Student: The target is a non-specific lipid-transfer protein, P3-like, from Anacardiaceae, possibly just one domain of it: MSSARLIVVFMTLLSLISRPAMGDAPTCDFVVLQLNPCLSYLMKSDAAPQSGCCSGVNNLKVYSDDQTARRTICQCIEQAAQTYTMIDYSLIGGLPQKCGVSLQLPHVTPGFDCSKA

The starting design is a minibinder of 70 residues: SFEAYVEAARRLRDRLAEADPDEVEREFERLFEEEERRPLTTRQKVDAMQLHFEFRQRLAAALRARRAAQ

How does it sit on the target?

Tutor: It has no reliable placement, so we cannot say which residues meet. All structures and binding effects here are computed, and none has been measured.

Student: What happens to predicted affinity when E54->R is introduced into the binder's third helix?

Tutor: Predicted affinity falls, so the starting design remains the parent, the best design so far and the basis for each candidate. The charge reverses, but without a trustworthy pose no contact explains the loss.

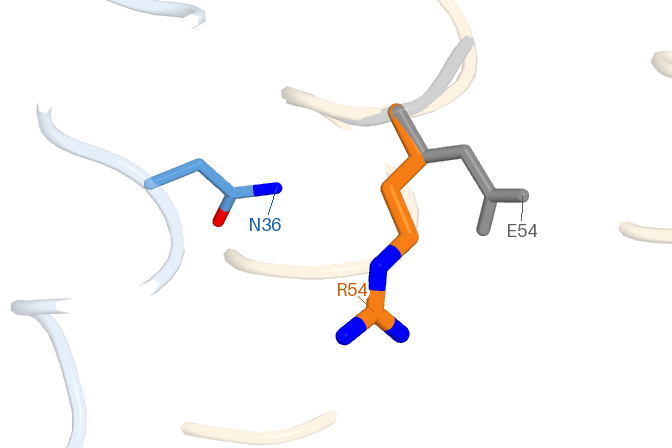
E54->R near target N36, with the old binder laid onto the new pose, the old side chain gray, the new one orange and the target blue. The close-ups each come from a single predicted structure, whose polar contacts are dashed; the text follows the consensus of the predictions, so the two can differ.

Student: Does H52->D, on the same helix, favour or disfavour binding?

Tutor: It is predicted to disfavour binding. A short acid replaces a ring, but the placement is still too uncertain to suggest a cause.

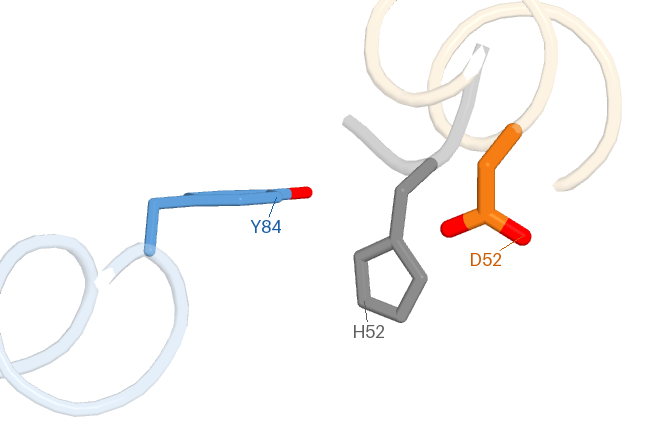
Binder H52->D with target Y84.

Student: Can E36->R/Q50->K, in the second and third helices, be regarded as beneficial?

Tutor: No, the pair is predicted to be detrimental. The binder becomes more positive and still finds no convincing position.

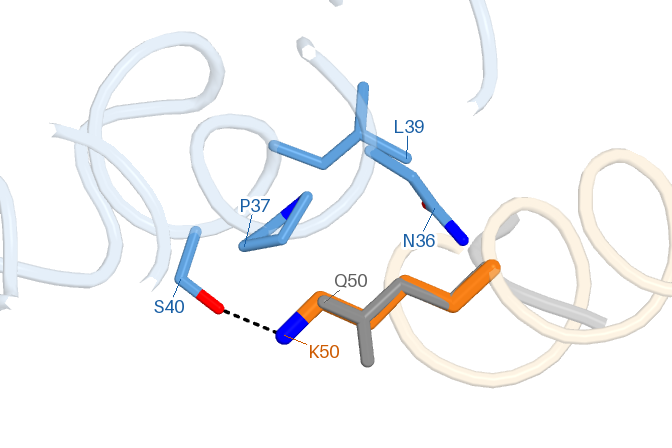
Binder Q50->K with target N36, P37, L39 and S40.

Student: Assume R56->A is introduced in the third helix. Is binding predicted to drop?

Tutor: No, it is predicted to stay about level. Removing the long basic side chain leaves the pose unresolved, and the parent stays.

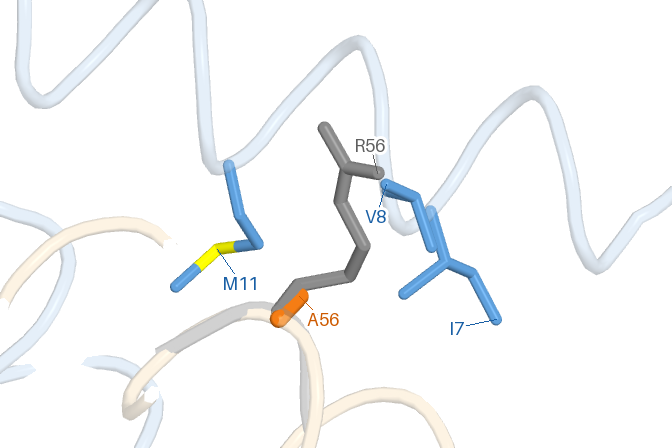
R56->A with target I7, V8 and M11, the old binder laid onto the new pose.

Student: What happens to affinity with M49->V/F53->M, a turn apart on the third helix?

Tutor: Predicted affinity rises greatly, and this candidate becomes the parent. It has a credible pose, with binder V49 against target L39, M43, Y84 and M86, and binder M53 against target V32, L39 and Y84. A compact valine and a flexible methionine probably fit this hydrophobic patch better than the longer methionine and rigid phenylalanine they replace. They arrive together, so neither gets sole credit.

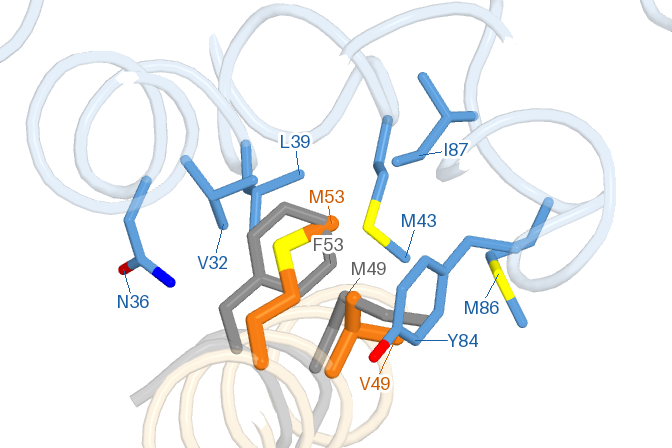
Binder M49->V/F53->M with target V32, N36, L39, M43, Y84, M86 and I87.

Student: In this parent, binder H52 rests against target Y84 and hydrogen-bonds to it. Does H52->D favour or disfavour binding here?

Tutor: It disfavours binding in the prediction. D52 keeps both kinds of contact with Y84, so the contacts alone do not explain the loss. A negative charge may be costly so close to the hydrophobic patch.

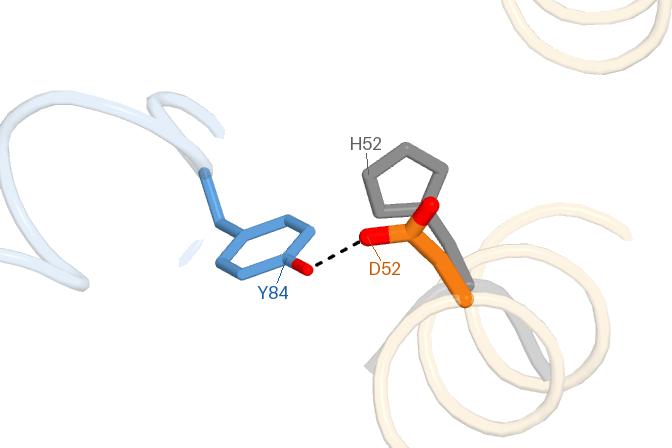
Binder H52->D beside target Y84.

Student: Binder K45, in the third helix, only grazes target M43. Is K45->E beneficial?

Tutor: No, it is predicted to be inconsequential and is not kept. E45 lies more fully against M43, but methionine offers neither charge a partner, which may be why the reversal matters little.

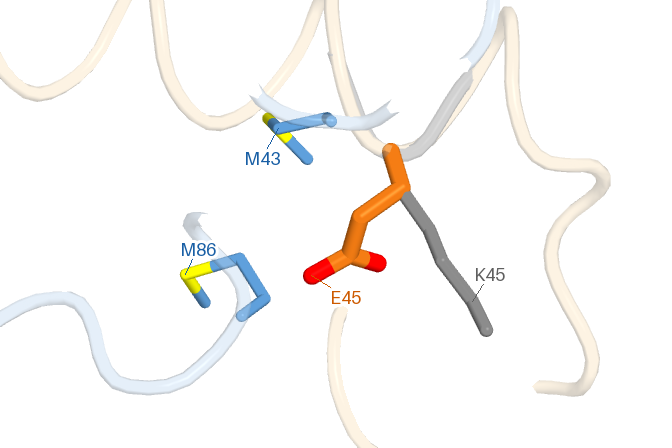
Binder K45->E with target M43 and M86.

Student: Binder H52 bonds to target Y84, and binder R64, further along the helix, forms a salt bridge with target D29. With H52->V/R64->K, is binding predicted to drop?

Tutor: Yes, it is predicted to drop sharply, and the pose becomes unreliable. Valine's side chain cannot make histidine's hydrogen bond, and lysine may not reproduce arginine's reach and geometry. Either or both could be responsible.

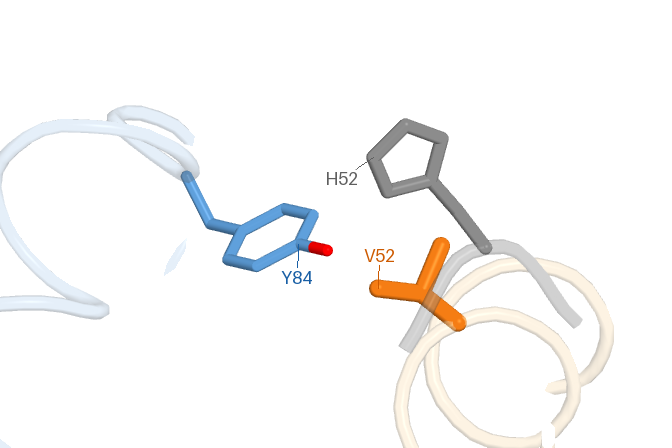
H52->V with target Y84, the candidate laid onto the parent's pose.

Student: Binder R56 just brushes target Y84, while R64 has that salt bridge. What happens to affinity with R56->K/R64->W?

Tutor: Computed affinity falls. K56 only skims target D29, W64 finds no lasting partner, and binder Q57 loses its packing against D29. Losing the charge pair is a plausible cause, though the two substitutions are not separated.

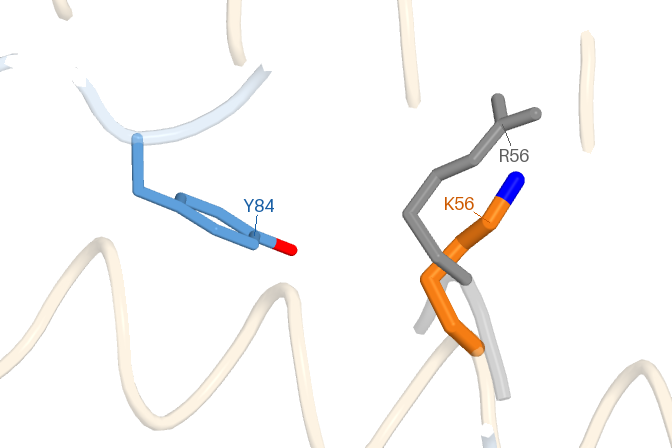
Binder R56->K with target Y84.

Student: Binder Q50 lies against target N36 and L39, and makes hydrogen bonds with N36 that involve each residue's backbone. Does Q50->E favour or disfavour binding?

Tutor: It is expected to disfavour binding. E50 keeps L39 but loses the bonds and packing with N36, and binder Q57 again loses its packing on target D29. Glutamine's amide can donate a hydrogen bond to a backbone carbonyl and charged glutamate cannot, which likely matters despite their similar shapes.

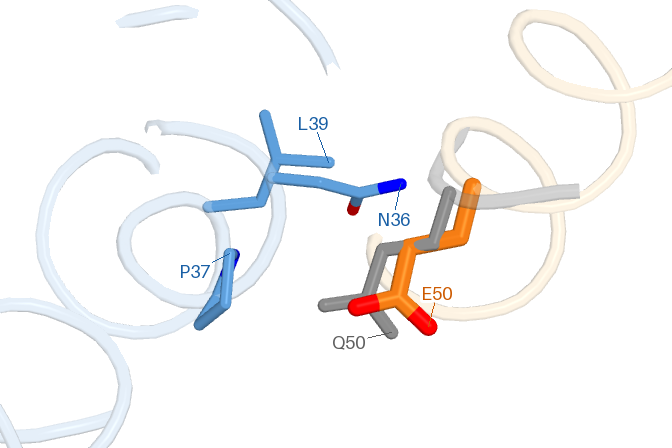
Binder Q50->E with target N36, P37 and L39.

Student: Binder E36 scarcely reaches target M86, and H52 sits on target Y84. Can E36->R/H52->D be regarded as beneficial?

Tutor: No, it is modelled as detrimental. R36 is just as marginal, and D52 retains the Y84 contacts. The result resembles H52->D alone, so the aspartate may be enough to account for it.

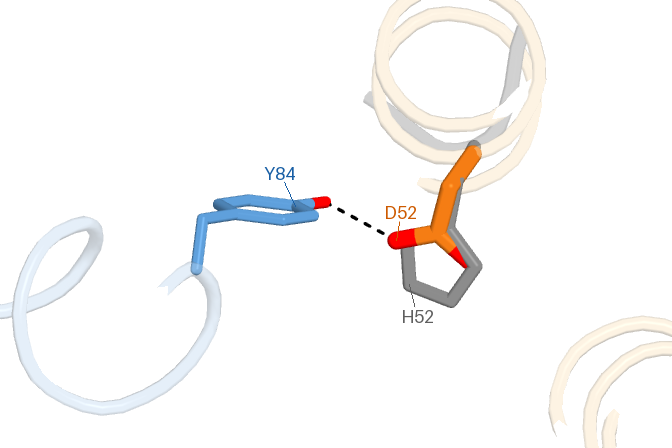
Binder H52->D next to target Y84.

Student: Binder E54 has no consistent contact with the target in this parent. Assuming E54->R, is binding predicted to drop?

Tutor: No, it is predicted to stay roughly level, and the parent is unchanged. R54 reaches the edges of target L33 and N36, probably too lightly to matter. The same substitution hurts the starting design, so its effect seems to depend on context.

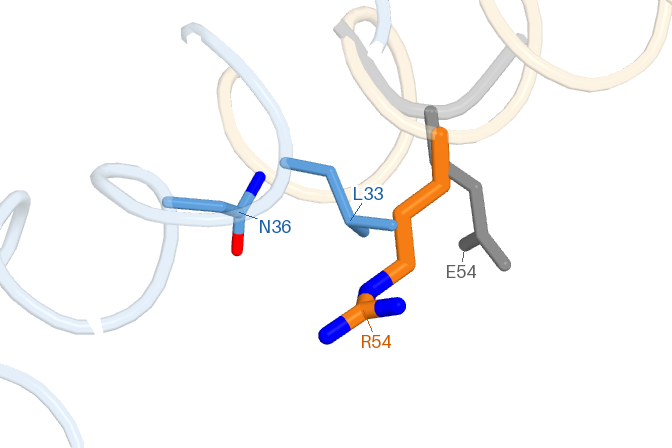
Binder E54->R with target L33 and N36.

Student: What happens to affinity when Q50->T replaces the glutamine that bonds to target N36 and leans on L39?

Tutor: Modelled affinity falls. T50 hardly meets either residue, and the hydrogen bonds disappear. Threonine can donate a hydrogen bond but is probably too short. Together with the glutamate result, this suggests the position needs both reach and a donor.

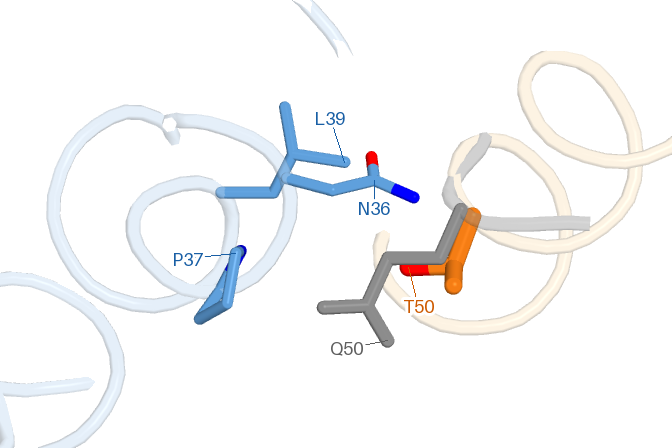
Binder Q50->T with target N36, P37 and L39.

Student: Binder Q57, in the third helix, lies across target D29, V32 and L33. Does Q57->M favour or disfavour binding?

Tutor: It is predicted to do neither, and is not carried forward. M57 packs only against D29, so the more hydrophobic side chain apparently gains nothing from the nearby V32 and L33.

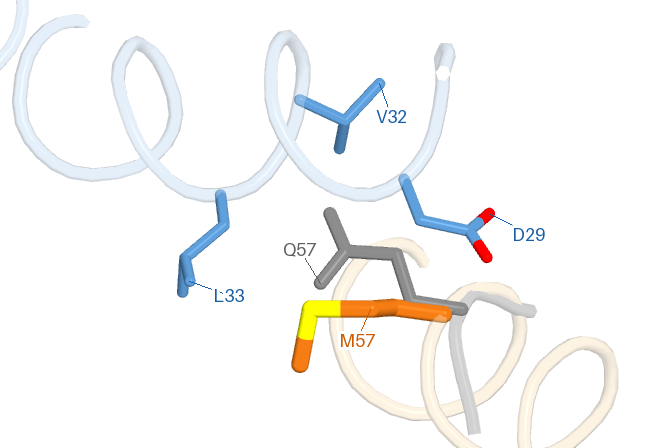
Binder Q57->M with target D29, V32 and L33.

Student: Can Q57->A, at that same glutamine, be regarded as beneficial?

Tutor: Yes, it is predicted to be beneficial, and it joins V49 and M53 in the new parent. A57 touches target D29 and L33. Binder E54 now settles against L33, while binder V49 gives up target L39. Since long glutamine and methionine fare alike, small size may be the advantage, letting the helix seat a little differently. Alanine also suits a helix well.

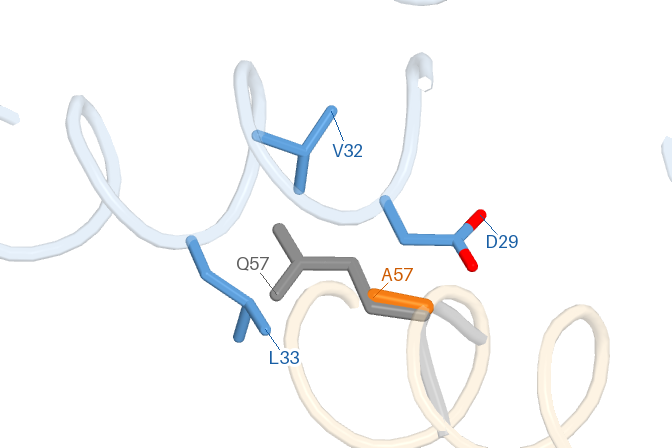
Q57->A with target D29, V32 and L33, the old binder laid onto the new pose.

Student: Binder E33, in the second helix, has no stable target contact, while M53 nestles among target V32, L39 and Y84. Assume E33->W/M53->Y. Is binding predicted to drop?

Tutor: Yes, it is predicted to drop steeply. W33 still has no partner, while Y53 keeps methionine's neighbours and adds target N36 and A80. Binder A57 gains target V32, and target M86 passes from binder V49 to K45. Touching more residues need not mean fitting better: the bulky ring and its hydroxyl may disturb the patch, although W33 could share the blame.

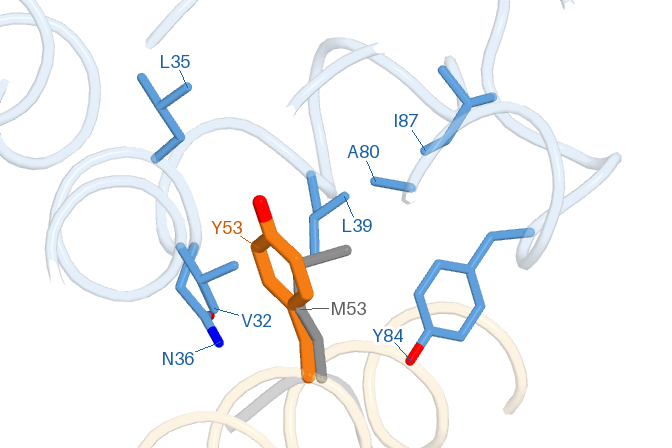
Binder M53->Y with target V32, L35, N36, L39, A80, Y84 and I87.

Student: Binder T42, early in the third helix, rests on target S45, and H52 still packs and bonds with target Y84. What happens to affinity with T42->R/H52->D?

Tutor: Predicted affinity falls. R42 keeps S45 and adds a hydrogen bond to the backbone of target M43. D52 keeps its bond to Y84 but loses the packing. H52->D is unfavourable by itself in earlier parents, so this says little about the arginine.

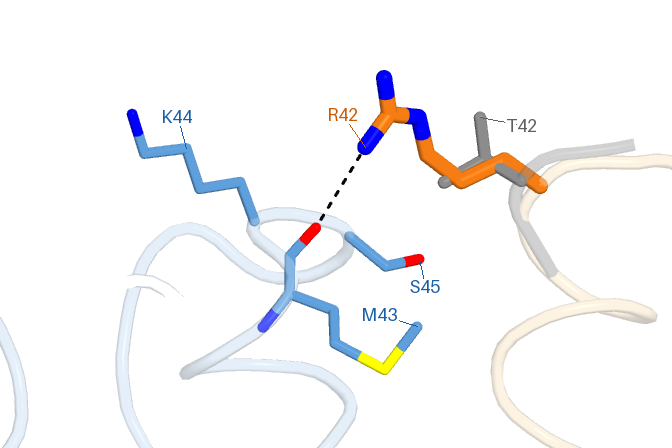
Binder T42->R with target M43, K44 and S45.

Student: With binder T42 against target S45 and binder E54 against target L33, does T42->R/E54->R favour or disfavour binding?

Tutor: It is predicted to disfavour binding strongly. Both contacts survive, and new hydrogen bonds link R42 to the backbone of target K44 and R54 to target N36, so the contacts do not explain the loss. E54->R is neutral in the preceding parent, but E54 does not pack on L33 there, so we cannot blame R42 alone.

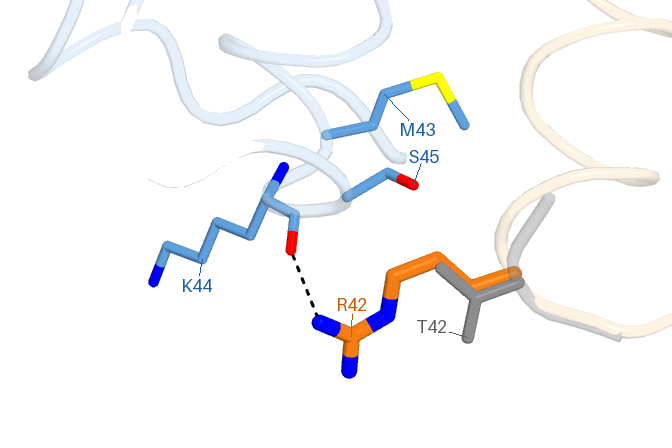
Binder T42->R beside target M43, K44 and S45.

Student: Which design is best overall?

Tutor: The one carrying M49->V/F53->M/Q57->A: SFEAYVEAARRLRDRLAEADPDEVEREFERLFEEEERRPLTTRQKVDAVQLHMEFRARLAAALRARRAAQ

It is predicted to bind far better than the start, through a confidently modelled interface along its third helix.

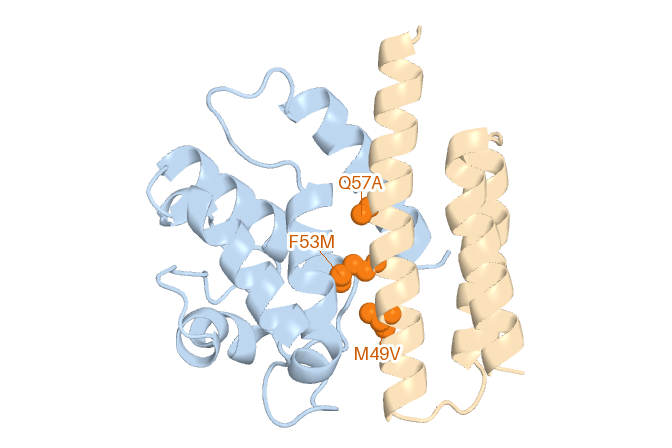
The whole final complex, with the target pale blue, the binder pale orange and the side chains that differ from the start as orange spheres.

Student: What does this target want from a binder?

Tutor: The predictions favour a helix that lays modestly sized hydrophobic side chains on target V32, L39, M43, Y84 and M86. Binder V49 and M53, supported as a pair, do this alongside V46, which is never varied. Polar residues flank them: binder Q50 offers a long hydrogen-bond donor to target N36, and binder H52 gives target Y84 a ring and a hydrogen bond. A small alanine at binder position 57 suits target D29 and L33. At the edges, binder T42, E54 and R64 meet target S45, L33 and D29 respectively, the last through a salt bridge, though their separate worth is less certain.

The predictions argue against acids at binder positions 50 and 52, and against shortening Q50. On the evidence of paired substitutions only, they also discourage valine at 52, tyrosine at 53, replacing R64, and arginines at both 42 and 54.